# Recognizing a Proline Loop on Ferredoxin

A loop proline, its rigid ring set among acidic and aliphatic neighbors, marks a surface site on a ferredoxin from Bacteroidota. The binder designed against it is a nanobody of 116 residues. No binding has been measured: all structures and outcomes here are computed predictions.

Target sequence: MGQITIENLNNKEISNTDNSKSVLDIIHESGIDWMHACGKKGRCTTCKIIVVEGADQLSPIEETEQLLFDAGKLQSGERVACQAKLLGDVKVRVADKNKFPHMTYTA

Starting nanobody: QLQLVESGGGLVQAGGSMRLSCAASGSIIYYIMGWHRQAPGKQRELVAAIYGGRTTYDDSVKGRFTISRDNTKNTVYLQMNSLKVEDTAVYYCARFYGSYYRPSYWGQGTQVTVSS

The two are predicted to dock like this:
Amino acid sequence: MGQITIENLNNKEISNTDNSKSVLDIIHESGIDWMHACGKKGRCTTCKIIVVEGADQLSPIEETEQLLFDAGKLQSGERVACQAKLLGDVKVRVADKNKFPHMTYTA
Amino acid sequence: QLQLVESGGGLVQAGGSMRLSCAASGSIIYYIMGWHRQAPGKQRELVAAIYGGRTTYDDSVKGRFTISRDNTKNTVYLQMNSLKVEDTAVYYCARFYGSYYRPSYWGQGTQVTVSS
């Protein structure tokens, strides 16, 4: 069980008690828009999160996510939210290129 | 090309202690890390694994062995206390994928020999 803090959404805090849900599902169920162009299949990086704190409180990288790192589609400090599960407290940011124009983000 | 390099093995008398180290050439923070061992004529078997402050041990080493990691140094340790002759094996450091406990990289191994 854990908490997600989204730093550049005014430190919005989301609590979760179900560790079977992806980080992306937790975010969406809290009513926050987040990109997911491949339908949460882990084949794209539009749902990526920038991990600021608590990296080892996300589930460990699986082989499919590793392929994105190997292809250079994910950089150090990034995870694919649809593939990561929440194990504890984390702080993340929305990547600049994945921001929606209808939402207001903080620096 | 992640590289894992074990050190710290050698000869020790039964009842003694030994600490193994595993240095990784890259970041390990997102991965389960662990130790396997292979005794002569036997299959390689899990000894201990660690991720996110959570540890797992084979029953034969619980209470005697302690796995730890230092993510800032990309290093994994195995503290082995109260060593027994049956602990004699080549010890391998490994990086795993999460859901399968399947190693994606192995170290070269380090020999631990426990004499009576």
């Amino acid at each position: 069980m854990g908490q997600i803090t989204i730093e550049n959404l005014n430190n919005k805090e989301i609590s979760n008690t179900d560790n079977s849900k992806s980080v992306l599902d937790i975010i969406h169920e809290s009513g926050i828009d987040w990109m997911h162009a491949c339908g949460k299949k882990g084949r794209c990086t539009t749902c990526k999160i920038i991990v600021v704190e608590g990296a080892d409180q996300l589930s460990p990288i699986e082989e499919t996510e590793q392929l994105l790192f190997d292809a250079g589609k994910l950089q150090s400090g990034e995870r694919v939210a649809c593939q990561a599960k929440l194990l504890g407290d984390v702080k993340v940011r929305v990547a600049d290129k994945n921001k929606f124009p209808h939402m207001t983000y903080t620096a | 090309q992640l590289q894992l390099v074990e050190s710290g093995g050698g000869l020790v008398q039964a009842g003694g202690s030994m600490r193994l180290s595993c240095a990784a050439s890259g970041s390990i923070i997102y991965y389960i890390m662990g130790w396997h061992r292979q005794a002569p004529g036997k299959q390689r078997e899990l000894v201990a694994a660690i991720y996110g402050g959570r540890t797992t041990y084979d029953d034969s080493v619980k209470g005697r062995f302690t796995i730890s990691r230092d993510n800032t140094k990309n290093t994994v340790y195995l503290q082995m206390n109260s060593l027994k002759v049956e602990d004699t094996a080549v010890y391998y450091c490994a990086r795993f994928y999460g859901s399968y406990y399947r190693p994606s990289y192995w170290g070269q191994g380090t020999q631990v020999t426990v004499s009576s």

Numbering is sequential along each chain, without an antibody scheme. In the starting model, the target's Pro60 meets binder Ile32 and Tyr51. The nanobody's CDR1 loop also reaches target Ala55, Ile61, Gln66 and Arg79, CDR2 extends to Leu87, and CDR3 lies against the helix bearing Glu63 and Gln66. Each candidate is made from the running best, initially this design.

## The Pro60 loop and its flanks

Tyr51Gln, in CDR2, is predicted to be highly detrimental to binding relative to the running best. The tyrosine rests against target Asp56, Ser59, Pro60 and Leu87 and hydrogen bonds to the Leu58 backbone. With glutamine, the nanobody cannot be placed reliably, perhaps because an amide lacks the broad aromatic face that suits proline.

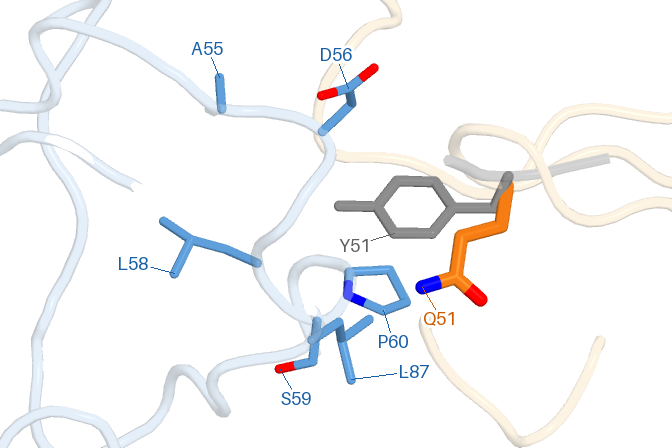
Tyr51Gln, with the old side chain gray, the new one orange, and target residues including Asp56, Leu58 and Pro60 blue. The close-ups each come from a single predicted structure, whose polar contacts are dashed; some don't hold up in repeat predictions, and the text doesn't count them.

For Tyr31Leu/Arg54Tyr/Tyr97Ala, which spans all three CDRs, the computed verdict is strongly unfavorable. Binder Tyr31 ordinarily contacts target Ile61 and hydrogen bonds to Gln66, Arg54 bonds to the target's Leu87 backbone, and Tyr97 covers target Glu63 and Gln66. No dependable complex remains, and the loss cannot be assigned to any one mutation.

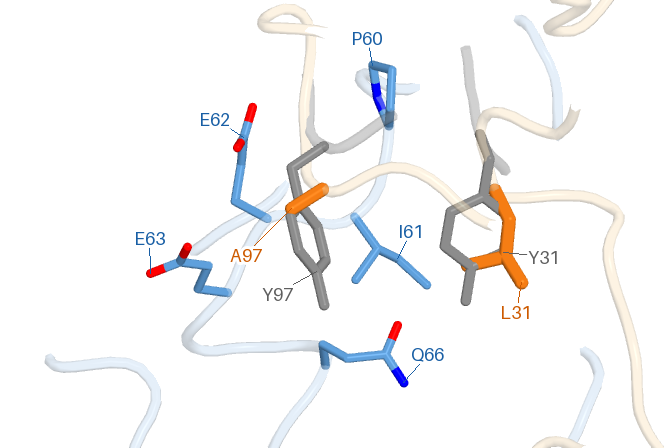
Tyr31Leu and Tyr97Ala beside target Ile61, Glu63 and Gln66.

With Ile32Val/Tyr51Glu/Ser99Ala, the binder is expected to bind far less avidly. Both binder side chains touching Pro60 change, whereas Ser99 in CDR3 has no regular partner to lose. The binding orientation becomes uncertain. A carboxylate near target Asp56 could be repelled, although losing the ring may be explanation enough.

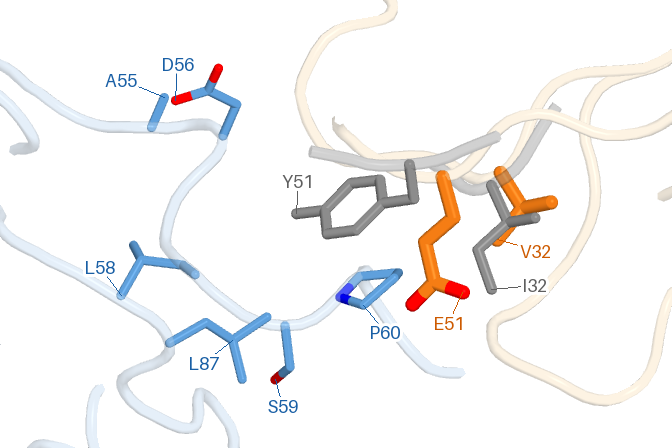
Tyr51Glu and Ile32Val near target Asp56, Ser59 and Pro60.

With Tyr51Thr alone in place, the modelled binder engages the target much more poorly and finds no convincing position. Threonine retains a hydroxyl, but is probably too short to cover the target loop and reach the Leu58 backbone.

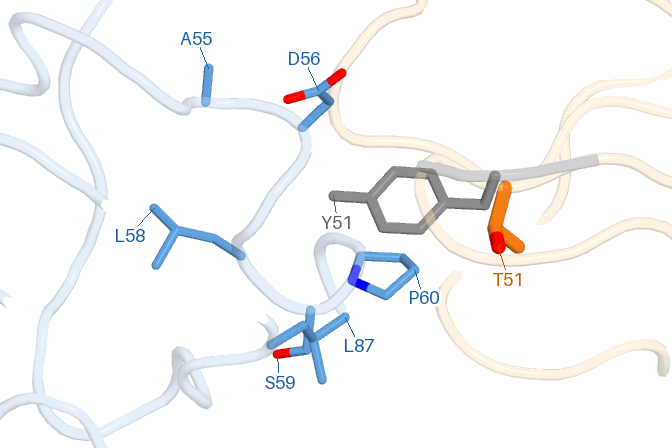
Tyr51Thr with target Leu58, Pro60 and Leu87.

## The helix at Glu63 and Gln66

Should the binder carry Tyr97Asn in CDR3, its predicted affinity falls. Tyrosine leans on target Glu63 and Gln66, while asparagine makes no lasting contact. Even these polar target residues have methylene groups to bury, and a short amide seems poorly equipped to do so.

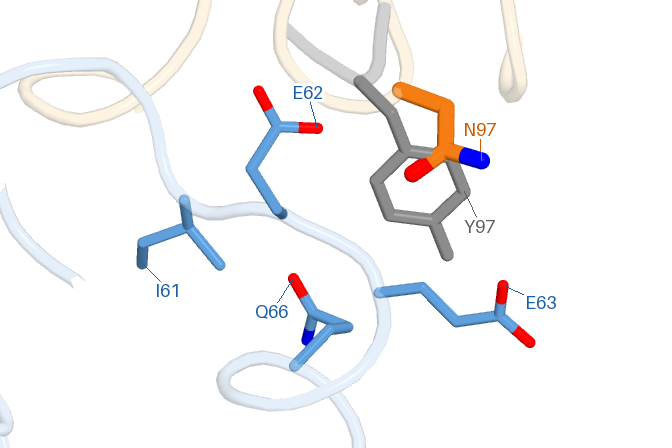
Tyr97Asn opposite target Glu63 and Gln66.

Tyr97Glu is likely, by prediction, to be detrimental to binding. Glutamate also loses touch with the helix, and its negative charge is presumably unwelcome beside target Glu62 and Glu63.

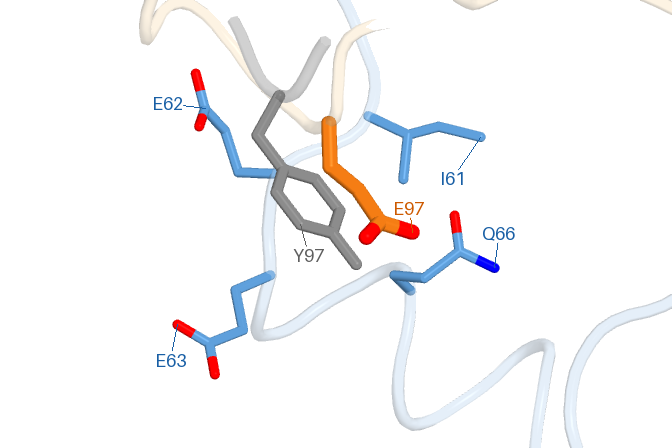
Tyr97Glu near target Glu62, Glu63 and Gln66.

On evaluation of Tyr31Phe/Tyr51Phe/Arg54Tyr, the predicted effect is very unfavorable. The rings at binder positions 31 and 51 survive, but the groups that hydrogen bond to target Gln66, Leu58 and Leu87 are removed, and no trustworthy arrangement emerges. Those bonds may matter collectively, or the new tyrosine may fit badly.

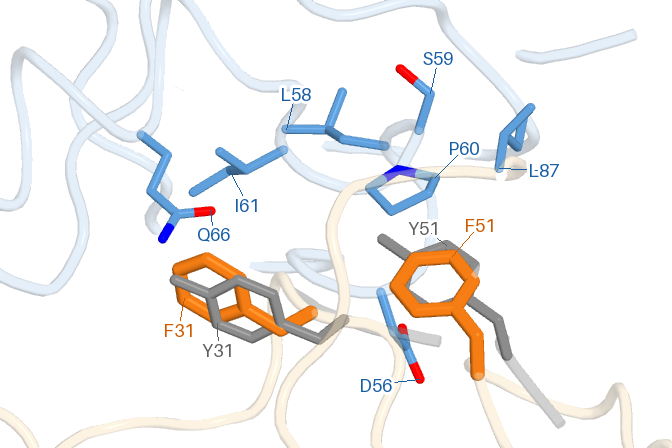
Tyr51Phe and Tyr31Phe with target Leu58, Pro60, Ile61 and Gln66.

With Tyr31Asn in CDR1, the modelled binder may well bind much as before. Asparagine keeps the hydrogen bond to target Gln66 but gives up contact with Ile61. In possible compensation, binder Tyr30 meets target Phe69 and binder Arg95 meets Gln66. The starting design remains the running best.

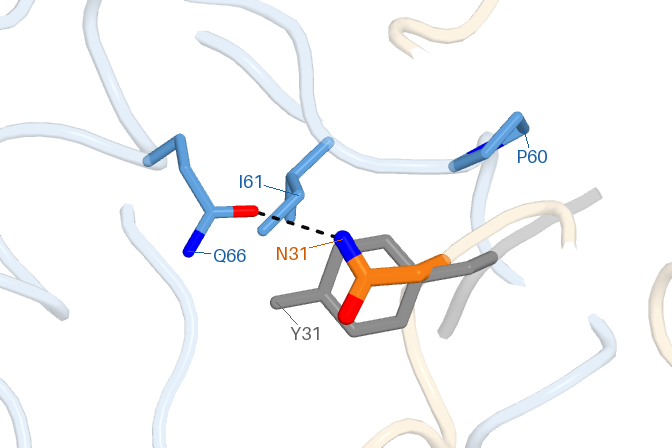
Tyr31Asn beside target Pro60, Ile61 and Gln66.

## The backbone around Ile61

With Tyr30Ser in CDR1, the binder is predicted to bind better. Serine relinquishes target Ala55 and Arg79 but stays against Ile61, preserving the hydrogen bond between their backbones. Binder Ile29 now reaches target Asp56, and the backbone of binder Gly98 bonds to target Glu62. A smaller side chain may let the surrounding loops settle more closely. This candidate becomes the running best.

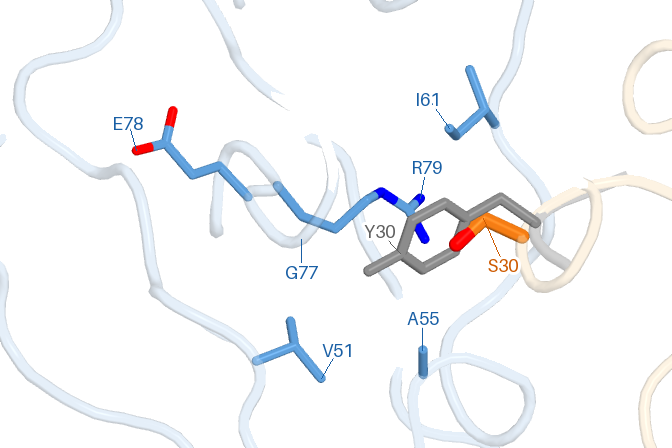
Tyr30Ser among target Ala55, Ile61 and Arg79.

Should the binder also carry Tyr97Leu, its affinity is expected to rise. Leucine keeps the tyrosine's contacts with target Glu62, Glu63 and Gln66 and adds Ile61. Binder Gly98 exchanges its bond to Glu62 for a main-chain hydrogen bond with Ile61. Set beside asparagine and glutamate, this suggests that position 97 needs nonpolar bulk but no ring. The mutation is carried forward.

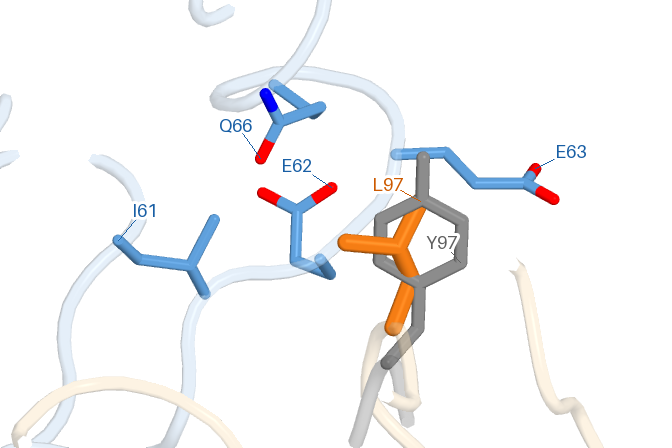
Tyr97Leu with target Ile61, Glu62, Glu63 and Gln66.

## The surface from Ala55 to Pro60

Tyr31Gln/Ile32Phe/Tyr51Val is computed to be severely detrimental relative to the running best. It alters a partner of target Gln66 and both partners of Pro60, leaving the complex ill defined. Removal of binder Tyr51 is a plausible cause, although crowding by the new phenylalanine cannot be excluded.

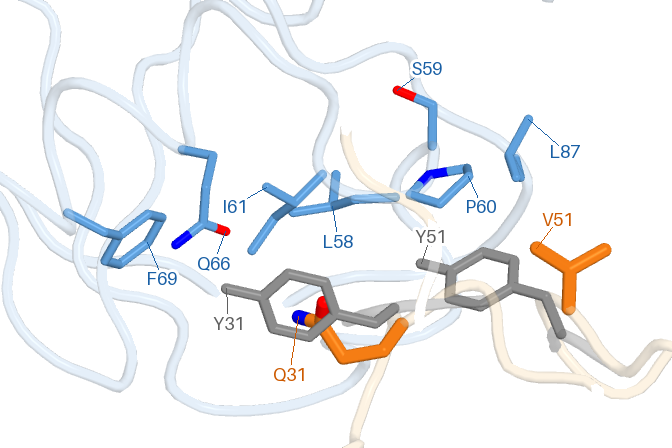
Tyr51Val and Tyr31Gln, superimposed on the earlier design's pose, near target Pro60, Ile61 and Gln66.

For Tyr51Asn alone, the prediction is strongly unfavorable. In the running best, tyrosine still covers target Asp56, Ser59 and Pro60 and bonds to the Leu58 backbone, whereas asparagine yields no credible docking. The gains at binder positions 30 and 97 apparently cannot replace this anchor.

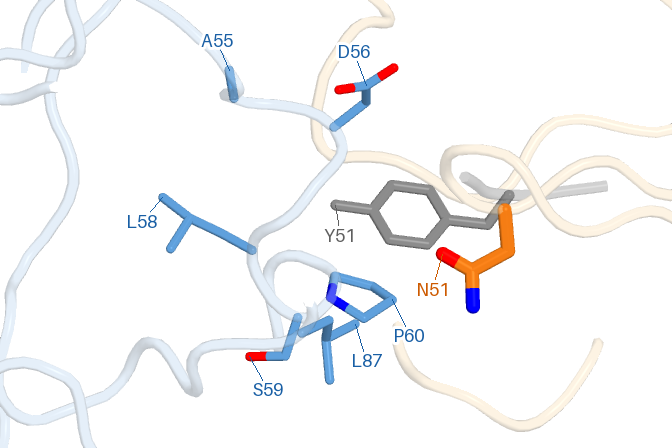
Tyr51Asn beside target Asp56, Leu58, Ser59 and Pro60.

With the reversion Ser30Tyr, the binder is expected to bind less avidly. The ring recovers target Ala55 and Arg79, and the backbone bond to Ile61 persists, but binder Ile29 leaves target Asp56. The preference for serine thus holds with leucine at position 97 too.

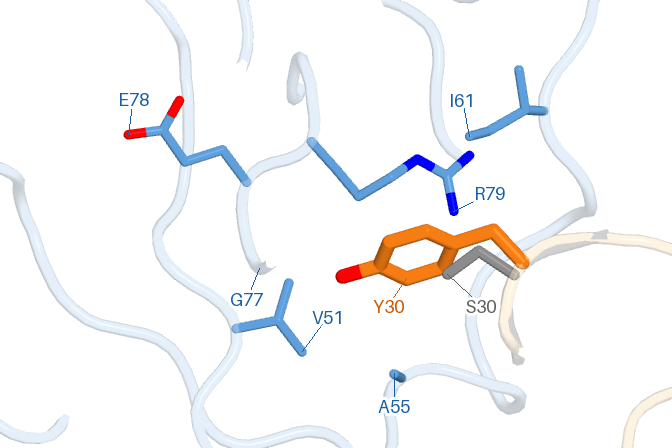
Ser30Tyr with target Ala55, Ile61 and Arg79.

With Ser30Phe in place, modelled binding is worse. Phenylalanine keeps the backbone bond and touches target Val51, Ala55, Ile61, Gly77 and Arg79, yet binder Ile29 again loses Asp56. Because both rings behave alike, bulk is a likelier cause than the tyrosine hydroxyl. A side chain can touch more of the target without improving the whole interface, and serine stays.

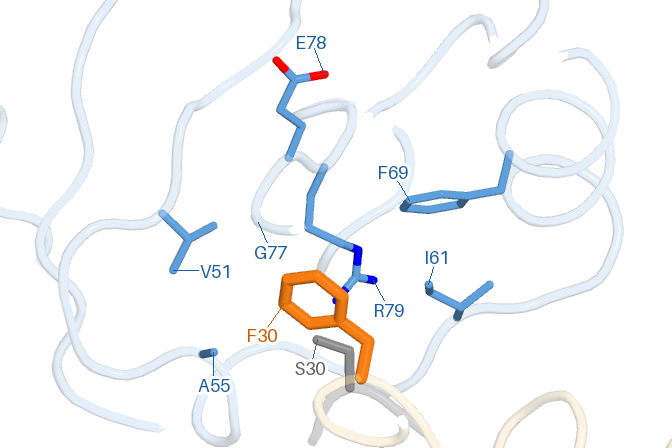
Ser30Phe among target Val51, Ala55, Ile61, Gly77 and Arg79.

## The acidic side chains

Should the binder carry Gly52Ala/Phe96Leu/Ser99Arg, its predicted affinity rises. In CDR2, alanine rests on target Asp56, which glycine only grazes. In CDR3, Arg99 forms a salt bridge with target Glu62, while position 96 loses a marginal contact with Ile61. Binder Arg102 now meets target Glu63, and binder Leu97 withdraws from Ile61 and Glu62. Charge pairing and the added methyl are both reasonable explanations, but neither is isolated. All three mutations enter the running best.

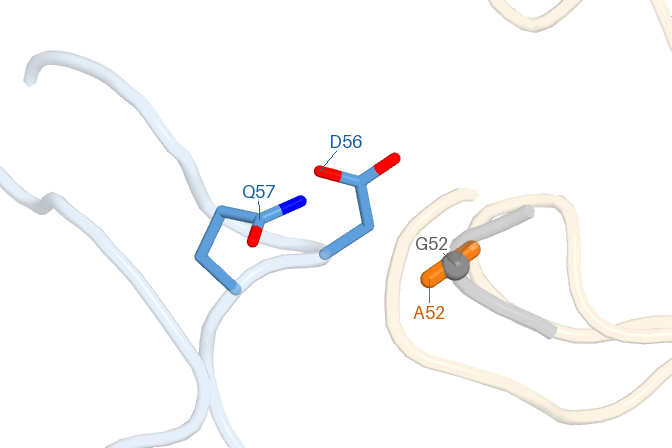
Gly52Ala beside target Asp56 and Gln57.

Arg102Tyr, in CDR3, is predicted to be roughly neutral for binding. Tyrosine lies against target Glu63 as arginine does, and binder Leu97 regains Glu62. A positive charge therefore seems dispensable at position 102, and the running best is unchanged.

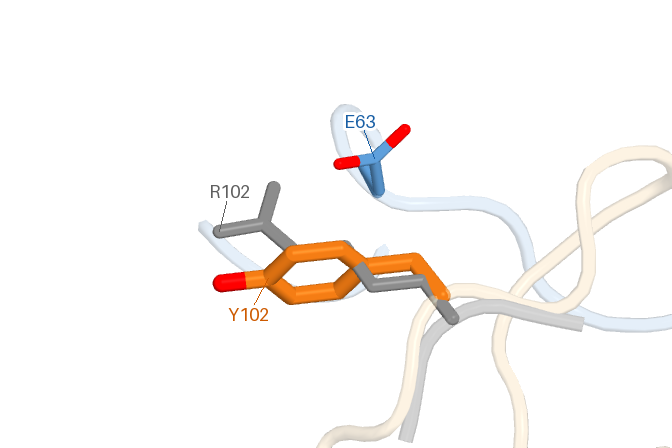
Arg102Tyr next to target Glu63.

## The assembled interface

The best design overall carries Tyr30Ser/Gly52Ala/Phe96Leu/Tyr97Leu/Ser99Arg. It is predicted to bind far better than the starting nanobody, and its interface is modelled with confidence.

Final sequence: QLQLVESGGGLVQAGGSMRLSCAASGSIISYIMGWHRQAPGKQRELVAAIYAGRTTYDDSVKGRFTISRDNTKNTVYLQMNSLKVEDTAVYYCARLLGRYYRPSYWGQGTQVTVSS

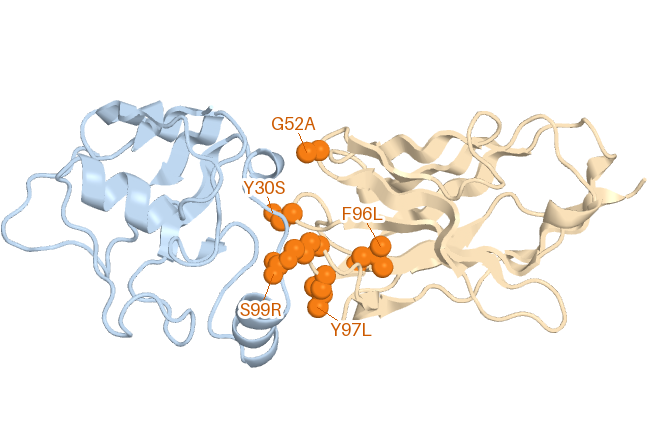
The final complex, with the target pale blue, the binder pale orange, and side chains that differ from the start as orange spheres.

The predictions favor a tyrosine at binder position 51, covering target Pro60 and hydrogen bonding to the Leu58 backbone, with binder Ile32 alongside. They favor a small serine at 30 and a nonpolar leucine at 97, a combination in which the backbones of binder residues 30 and 98 both pair with target Ile61. Position 31 accepts tyrosine or asparagine, each of which bonds to target Gln66. Alanine at 52 and an arginine at 99 facing target Glu62 are supported only as a set with leucine at 96, while 102 takes arginine or tyrosine.

The same predictions argue against aromatic bulk at binder position 30, against short polar or acidic side chains at 97, and most strongly against replacing Tyr51.